# A minibinder against DNA polymerase III subunit gamma/tau

A leucine on one of the target's helices sits against a cluster of the binder's aromatic rings. More nonpolar side chains lie beside it, and arginines flank the site. The target is DNA polymerase III subunit gamma/tau from Roseobacter, and the binder is a 64-residue minibinder that meets it with two helices.

Target sequence: MKFSTQEVMAVPIQQAFDLLTEFSELEQAARRRGAQIQRLDALDGPAVGMQWMAVFVHRNRGRRVEVLLTELIAPHVIGVDFTSQGIKGQSRVELLALSPQRTRVMVSLEMRPGTLAARLLLQSLKIAKARLTERYKARVAQYLKELELKAEWQRPGED

Starting binder: MDEDLEELLEAYFEYYMDFFDAELEKLDPDSEEYKKKKKEKDEFHDLFYLIMAFLNRYLFPDDQ

The predicted pose of the binder on its target:
């Protein structure tokens, strides 16, 4: 099952990349939304091999997702692998400079089942794929707009 | 979560849970087939709630 979308950020490509790789900010954003996030590596900055354990608690049950940073090619590519209970997937962000002040951001997510249970779940989600795709696009666009606004606030008065 | 989407996903969940329960009723509780089917049911149950938690918190956090 695959989702993809693209947006344009009104920022230079290196700034877009830096915003999208502020992993400590992403960790805090996930924690504010109820995820328990733990680093599984000892790396000191954005680097391939960064690894997280995310636990999502729902109805008194914790569910684990492991995330591994697999690609970090500044300023163009960010890639992660993730696994949870028989689902394996990848998410990838690709950046393209449209102009010195405009960046195209292409985001994709793919999930594959490794168990019967995961296959049945993904088949159930497939029936709702159109609605899930619309929400995926909306959430990505909203997040990228928030980052774009953060960039503008950090540079007041600059034209 | 939008109410129509939640009802749809819950209907599929109930369908598969009923399927698993019907299959388990045909099996000897001490058999290896029963243990395997029970594990598949439990895995499906856990995955469904993981996905519902994710959808409600991250994809549809304040659906109006």
């Amino acid at each position: 099952m695959k989702f993809s979308t693209q947006e344009v950020m009104a920022v230079p490509i290196q700034q877009a990349f830096d915003l999208l790789t502020e992993f400590s900010e992403l960790e805090q954003a996930a924690r504010r939304r109820g995820a328990q996030i733990q680093r599984l590596d000892a790396l000191d900055g954005p680097a391939v091999g960064m690894q997280w354990m995310a636990v999502f608690v729902h109805r008194n049950r914790g569910r684990r997702v492991e995330v591994l940073l697999t690609e970090l090619i500044a300023p163009h590519v960010i890639g992660v692998d993730f696994t949870s209970q028989g689902i394996k997937g990848q998410s990838r962000v690709e950046l393209l400079a449209l102009s010195p002040q405009r960046t195209r951001v292409m985001v994709s997510l793919e999930m594959r089942p490794g168990t019967l249970a995961a296959r049945l779940l993904l088949q159930s989600l497939k029936i709702a794929k159109a609605r899930l795709t619309e929400r995926y696009k909306a959430r990505v666009a909203q997040y990228l707009k928030e980052l774009e606004l953060k960039a503008e606030w950090q540079r007041p008065g600059e034209d | 979560m939008d109410e129509d989407l939640e009802e749809l996903l819950e209907a599929y969940f109930e369908y598969y849970m009923d399927f698993f329960d019907a299959e388990l009723e045909k099996l000897d509780p001490d058999s290896e087939e029963y243990k395997k089917k029970k594990k598949e049911k439990d895995e499906f149950h856990d995955l469904f709630y993981l996905i519902m938690a994710f959808l409600n918190r991250y994809l549809f956090p304040d659906d109006q």

Every structure and outcome here comes from computation, not from measurement. Each mutant is made from the best binder so far, called the working design, and compared with it.

## Helix 1 and the far end of helix 2

Binder Y12 rests on target S124 and I127. Suppose Y12H is introduced: what happens to binding?

Prediction: Probably little changes. Histidine reaches the same residues, and the working design keeps Y12.

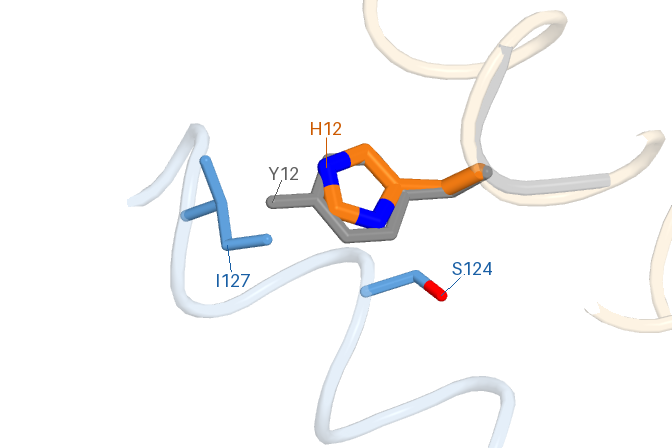
Y12H beside target S124 and I127, with the old side chain gray, the new one orange and target residues blue. In every panel, a dashed line is a polar contact in that particular model; the description keeps to bonds found in a majority of the models.

Binder Y16 lies against target L120, while binder Y58 contacts target R33 and F56 and hydrogen-bonds to the backbone of A30 and R33. Is the target bound less tightly after Y16K and Y58F together?

Prediction: Yes, less tightly. Lysine only grazes L120, and phenylalanine keeps the packing but loses those hydrogen bonds. Either loss could be responsible.

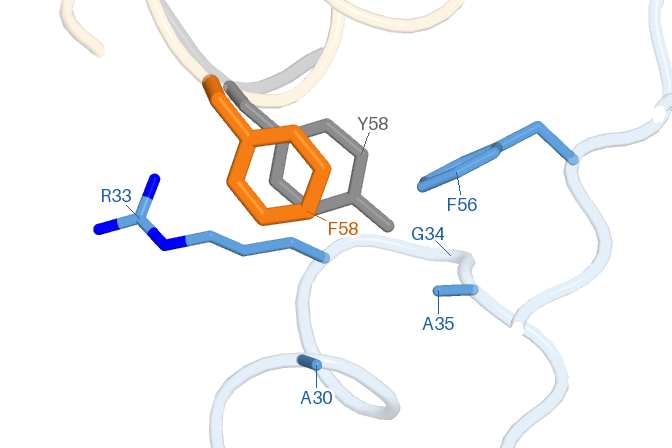
Y58F with target A30, R33, G34, A35 and F56.

Binder L9 contacts target L125. How does L9A alter the interaction?

Prediction: It is greatly diminished. No reliable bound arrangement emerges, suggesting that alanine is too short to maintain important hydrophobic packing.

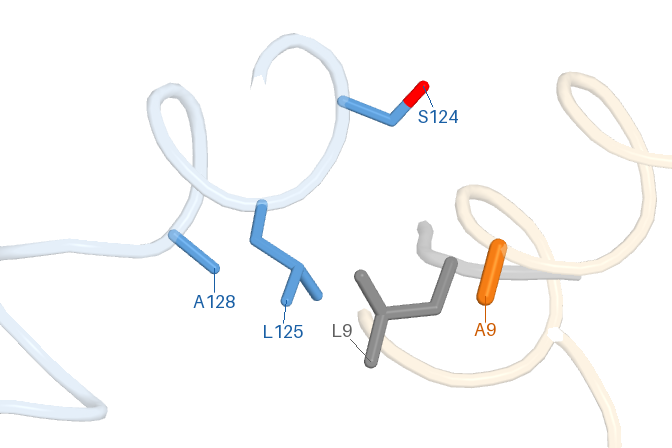
L9A with target S124, L125 and A128.

Binder F20 sits against target L120. Does F20L hurt binding?

Prediction: Yes, severely. The binder can no longer be placed with confidence. Leucine is also hydrophobic, so the ring's shape or reach probably matters.

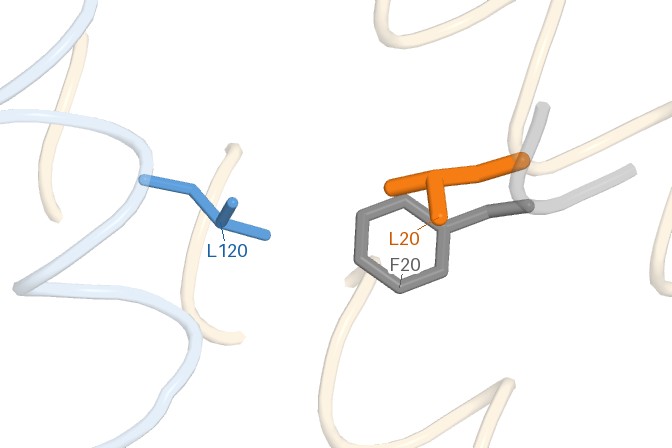
F20L beside target L120.

Binder R57 only brushes target R33 and G34. Is R57F worth making?

Prediction: Probably not; binding is expected to fall. The ring settles against target A30, R33, A35 and F56, but binder Y58 stops packing against R33, and polar contacts with target R59 and R131 disappear. The neighboring rings may compete for space.

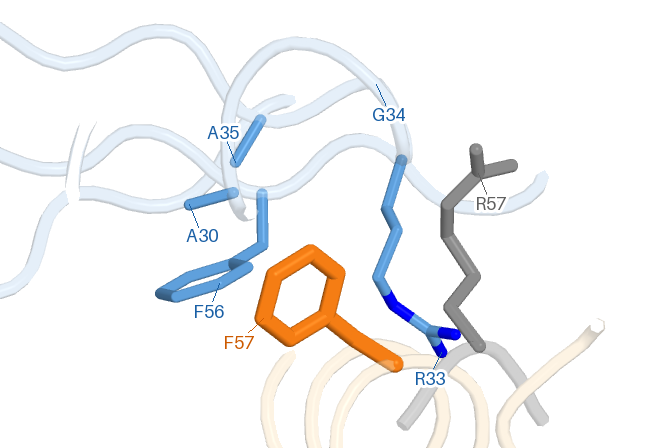
R57F with target A30, R33, G34, A35 and F56.

## Facing target S124 and I127

Suppose Y12V replaces the binder tyrosine lying on target S124 and I127. What happens to binding?

Prediction: Probably very little. Valine keeps both contacts, so a ring seems unnecessary here.

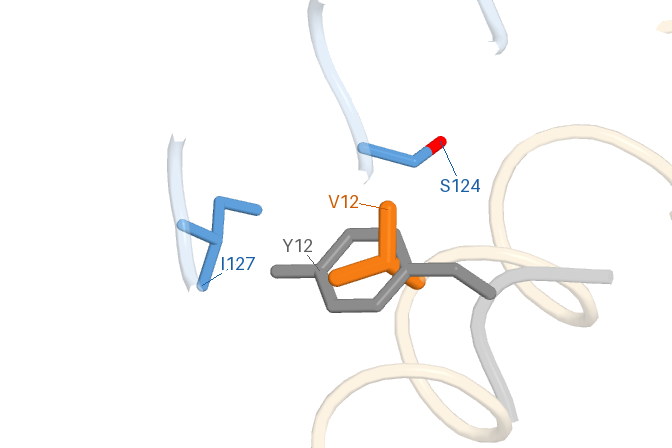
Y12V beside target S124 and I127.

Binder Y12 still covers target S124 and I127. Is the target held less tightly after Y12F?

Prediction: No, about as tightly. The local contacts persist, although binder L59 loses touch with target R139. The hydroxyl appears dispensable.

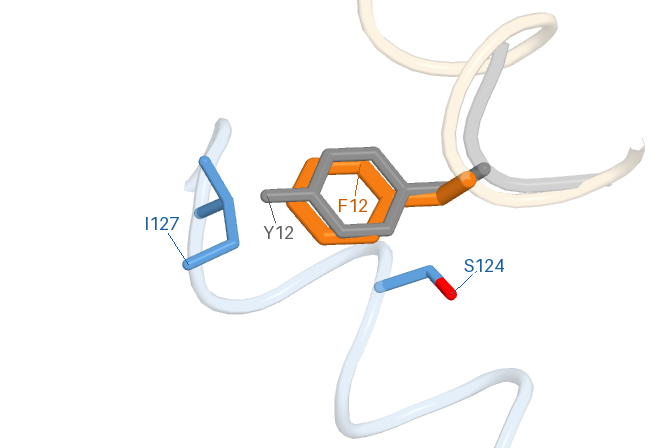
Y12F beside target S124 and I127.

Y12Q puts an amide in place of the ring touching target S124 and I127. How does this alter the interaction?

Prediction: It is enhanced, and Q12 enters the working design. Glutamine touches the same residues as tyrosine, histidine, valine and phenylalanine, so the contacts do not explain its advantage.

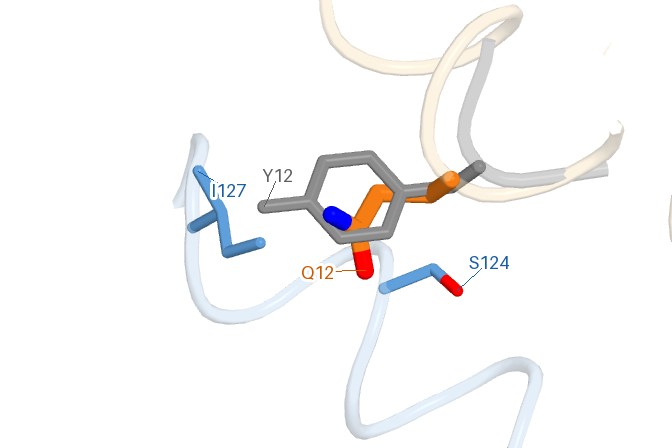
Y12Q beside target S124 and I127.

## Helix 2 and the loop beyond it

Binder F60, in the loop, leans on target R135. Does F60Y hurt binding?

Prediction: No, binding is essentially unchanged. Tyrosine also leans on R135, presumably offering a similar flat face. F60 stays.

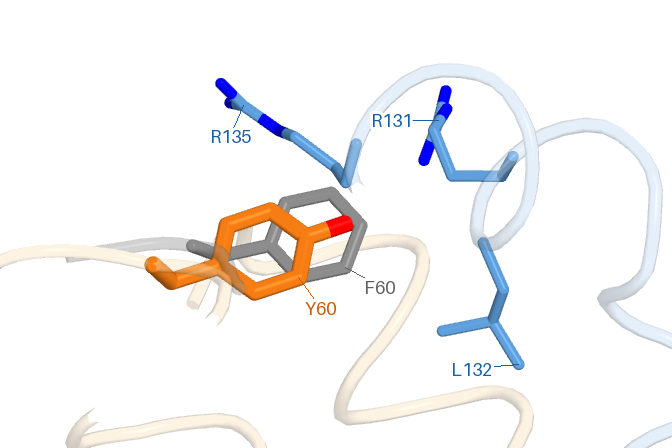
F60Y with target R131, L132 and R135.

Binder F44 covers target A117, L120 and L121. Is F44A worth making?

Prediction: No; a large drop in binding is expected. Alanine reaches only A117, which binder L47 no longer touches. Removing the ring probably leaves the target leucines poorly covered.

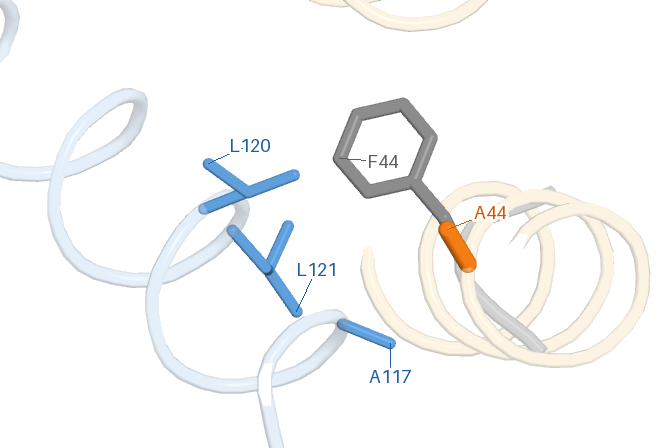
F44A with target A117, L120 and L121.

Binder L55 meets target L132. Suppose L55D is introduced: what happens to binding?

Prediction: It probably weakens sharply. Aspartate trades L132 for a salt bridge with target R135, while binder L59 loses its hold on R135 and binder Y58 its backbone hydrogen bond to target R139. The ion pair apparently cannot repay the cost of putting a charge in a hydrophobic spot.

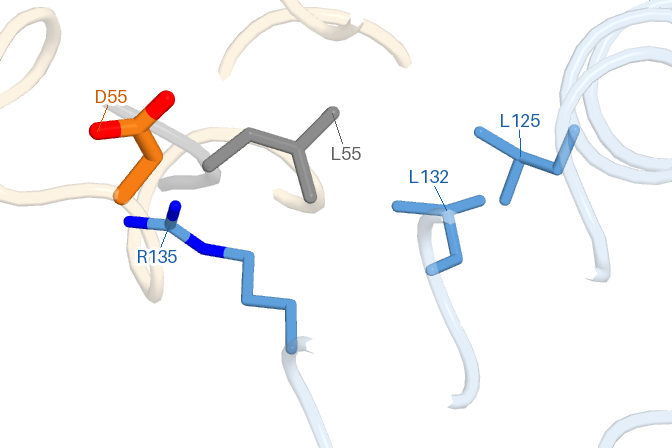
L55D with target L125, L132 and R135.

Binder F44 remains on target A117, L120 and L121. Is the target bound less tightly after F44Y?

Prediction: No, about equally tightly. Tyrosine preserves the packing and adds a hydrogen bond to target S124, so the ring seems to be what counts. F44 stays.

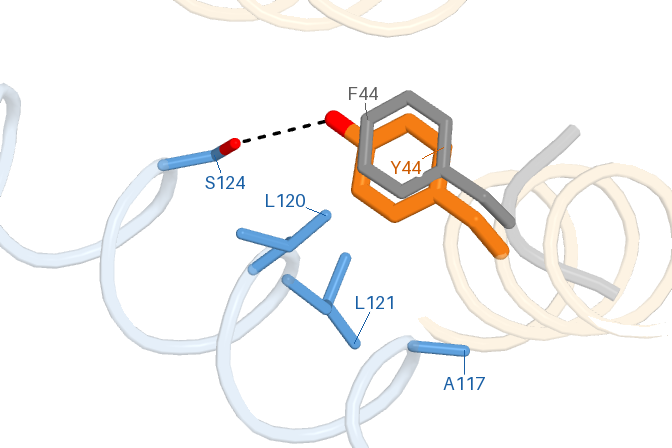
F44Y with target A117, L120, L121 and S124.

Binder E40 scarcely reaches target L116 and A117. How does E40F alter the interaction?

Prediction: It is diminished. Phenylalanine contacts target L116, A117 and L120, but binder F44 loses A117 and binder L9 loses target L125. The added bulk may disturb existing packing.

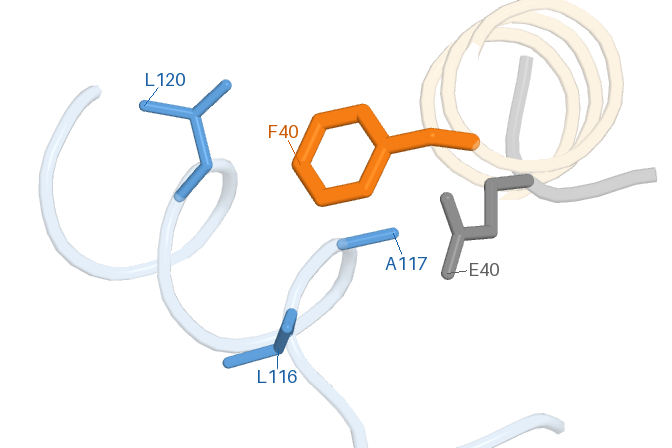
E40F with target L116, A117 and L120.

Binder A53 touches target H58. Does A53F hurt binding?

Prediction: No, binding stays much the same. The larger side chain still contacts only H58, suggesting spare room with little to gain. A53 stays.

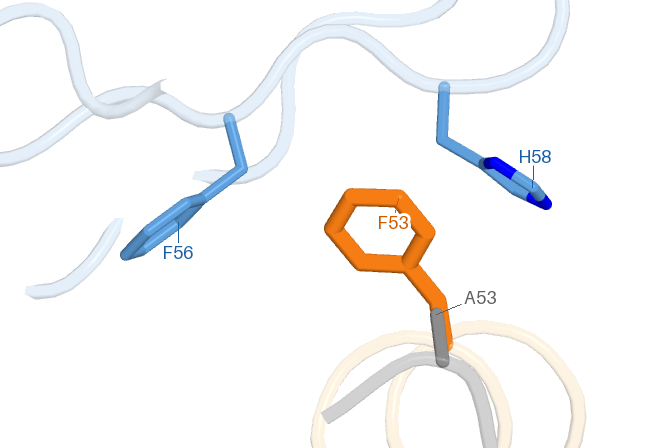
A53F beside target F56 and H58.

Binder F60 lies against target R135. Is F60I worthwhile?

Prediction: Probably not; binding is expected to fall. Isoleucine makes no lasting target contact. Since tyrosine is tolerated, a flat ring probably suits the arginine better than a short, branched chain.

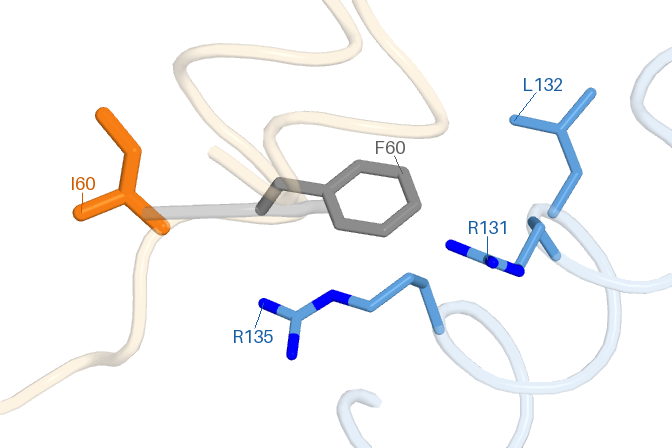
F60I with target R131, L132 and R135.

## The middle of helix 2

Binder D18, on helix 1, has no stable target contact, and binder Y49 rests on target R59. Suppose D18N and Y49D are introduced together: what happens to binding?

Prediction: It likely improves, and both replacements join the working design. D49 forms a salt bridge with R59, while N18 still lacks a stable contact. Charge pairing is a plausible reason, but neither replacement is tested alone.

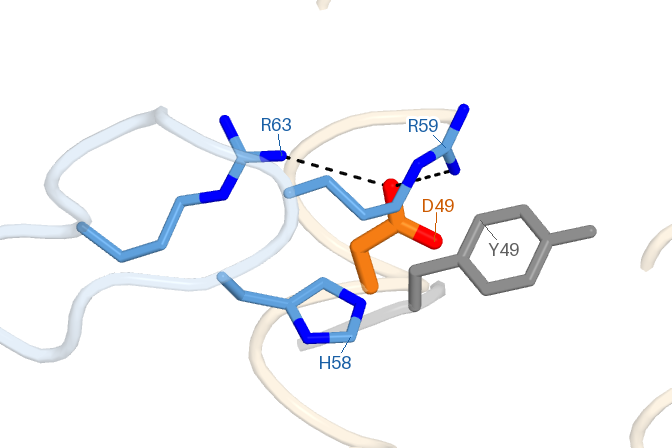
Y49D with target H58, R59 and R63.

Binder I51 contacts target L121 and L125. Is the target bound less tightly after I51A?

Prediction: No, more tightly, and A51 is carried forward. Alanine keeps only L121, but binder L47, D49 and L50 gain contacts with target L121, H58 and Q85, respectively. Some others are lost, including binder F44's with L121. The smaller side chain may let helix 2 settle more favorably.

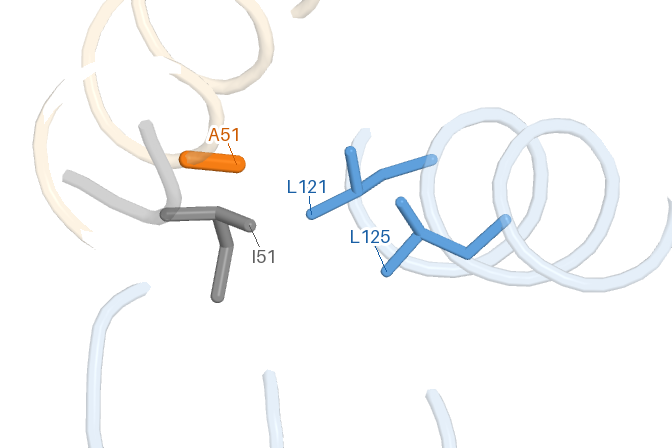
I51A beside target L121 and L125.

## The rim of the interface

Binder E40 now rests on target L116. How does E40Y alter the interaction?

Prediction: It is diminished. Tyrosine contacts target L116, A117 and L120 and hydrogen-bonds to the L116 backbone. Binder F44 trades A117 for target L121, binder L47 loses L121, and binder Y16 loses a hydrogen bond to target Q123. As with E40F, a ring here seems to displace its neighbors.

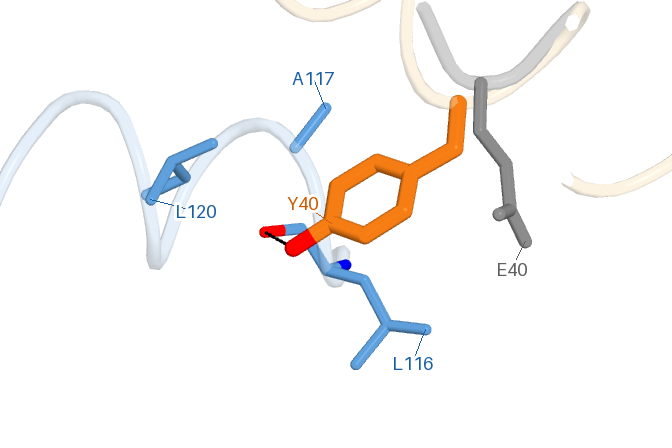
E40Y with target L116, A117 and L120.

Binder D2 forms a salt bridge with target R131, and binder A53 touches target F56 and H58. Do D2P and A53G together hurt binding?

Prediction: No, binding is essentially unchanged, and neither is kept. Both new residues make only glancing contact, but binder D4 takes over the salt bridge, which may compensate.

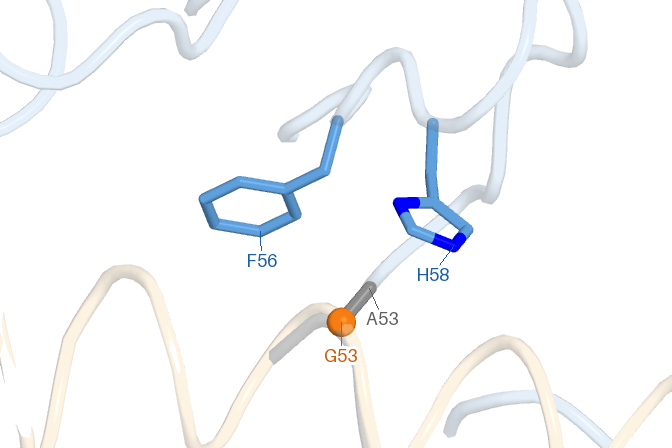
A53G beside target F56 and H58.

## What this target wants

The best design carries Y12Q, D18N, Y49D and I51A. It is predicted to bind far better than the starting binder, with a confidently modelled interface.

Final binder: MDEDLEELLEAQFEYYMNFFDAELEKLDPDSEEYKKKKKEKDEFHDLFDLAMAFLNRYLFPDDQ

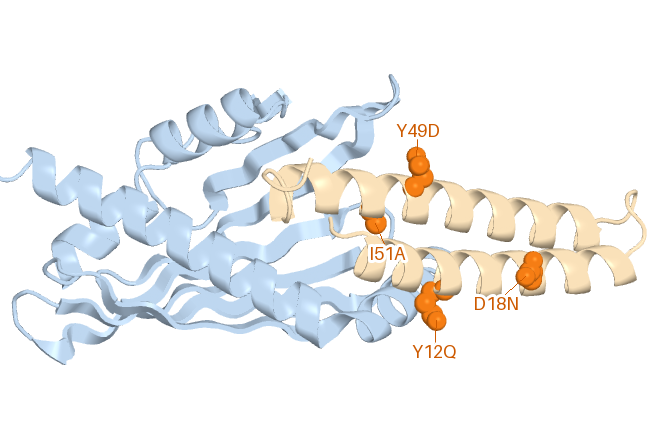
The final complex, with the target pale blue, the binder pale orange and side chains that differ from the start as orange spheres.

The predictions favor hydrophobic packing along the target's leucines: binder L9 on target L125, F20 and F44 on target L120, and L55 on target L132. Binder positions 44 and 60 do best with a ring, either phenylalanine or tyrosine, whereas position 51 prefers alanine to isoleucine. Position 12 is tolerant, with glutamine the best tried. Binder Y16 and Y58 are worth retaining, although they are tested only together.

Acidic binder residues complement the target's arginines in the models, with D46 facing target R61 and R63, and D49 facing target R59. The predictions argue against shrinking binder positions 9, 20 or 44, placing aspartate at 55, or adding rings at 40 or 57, where new contacts come at the expense of existing ones.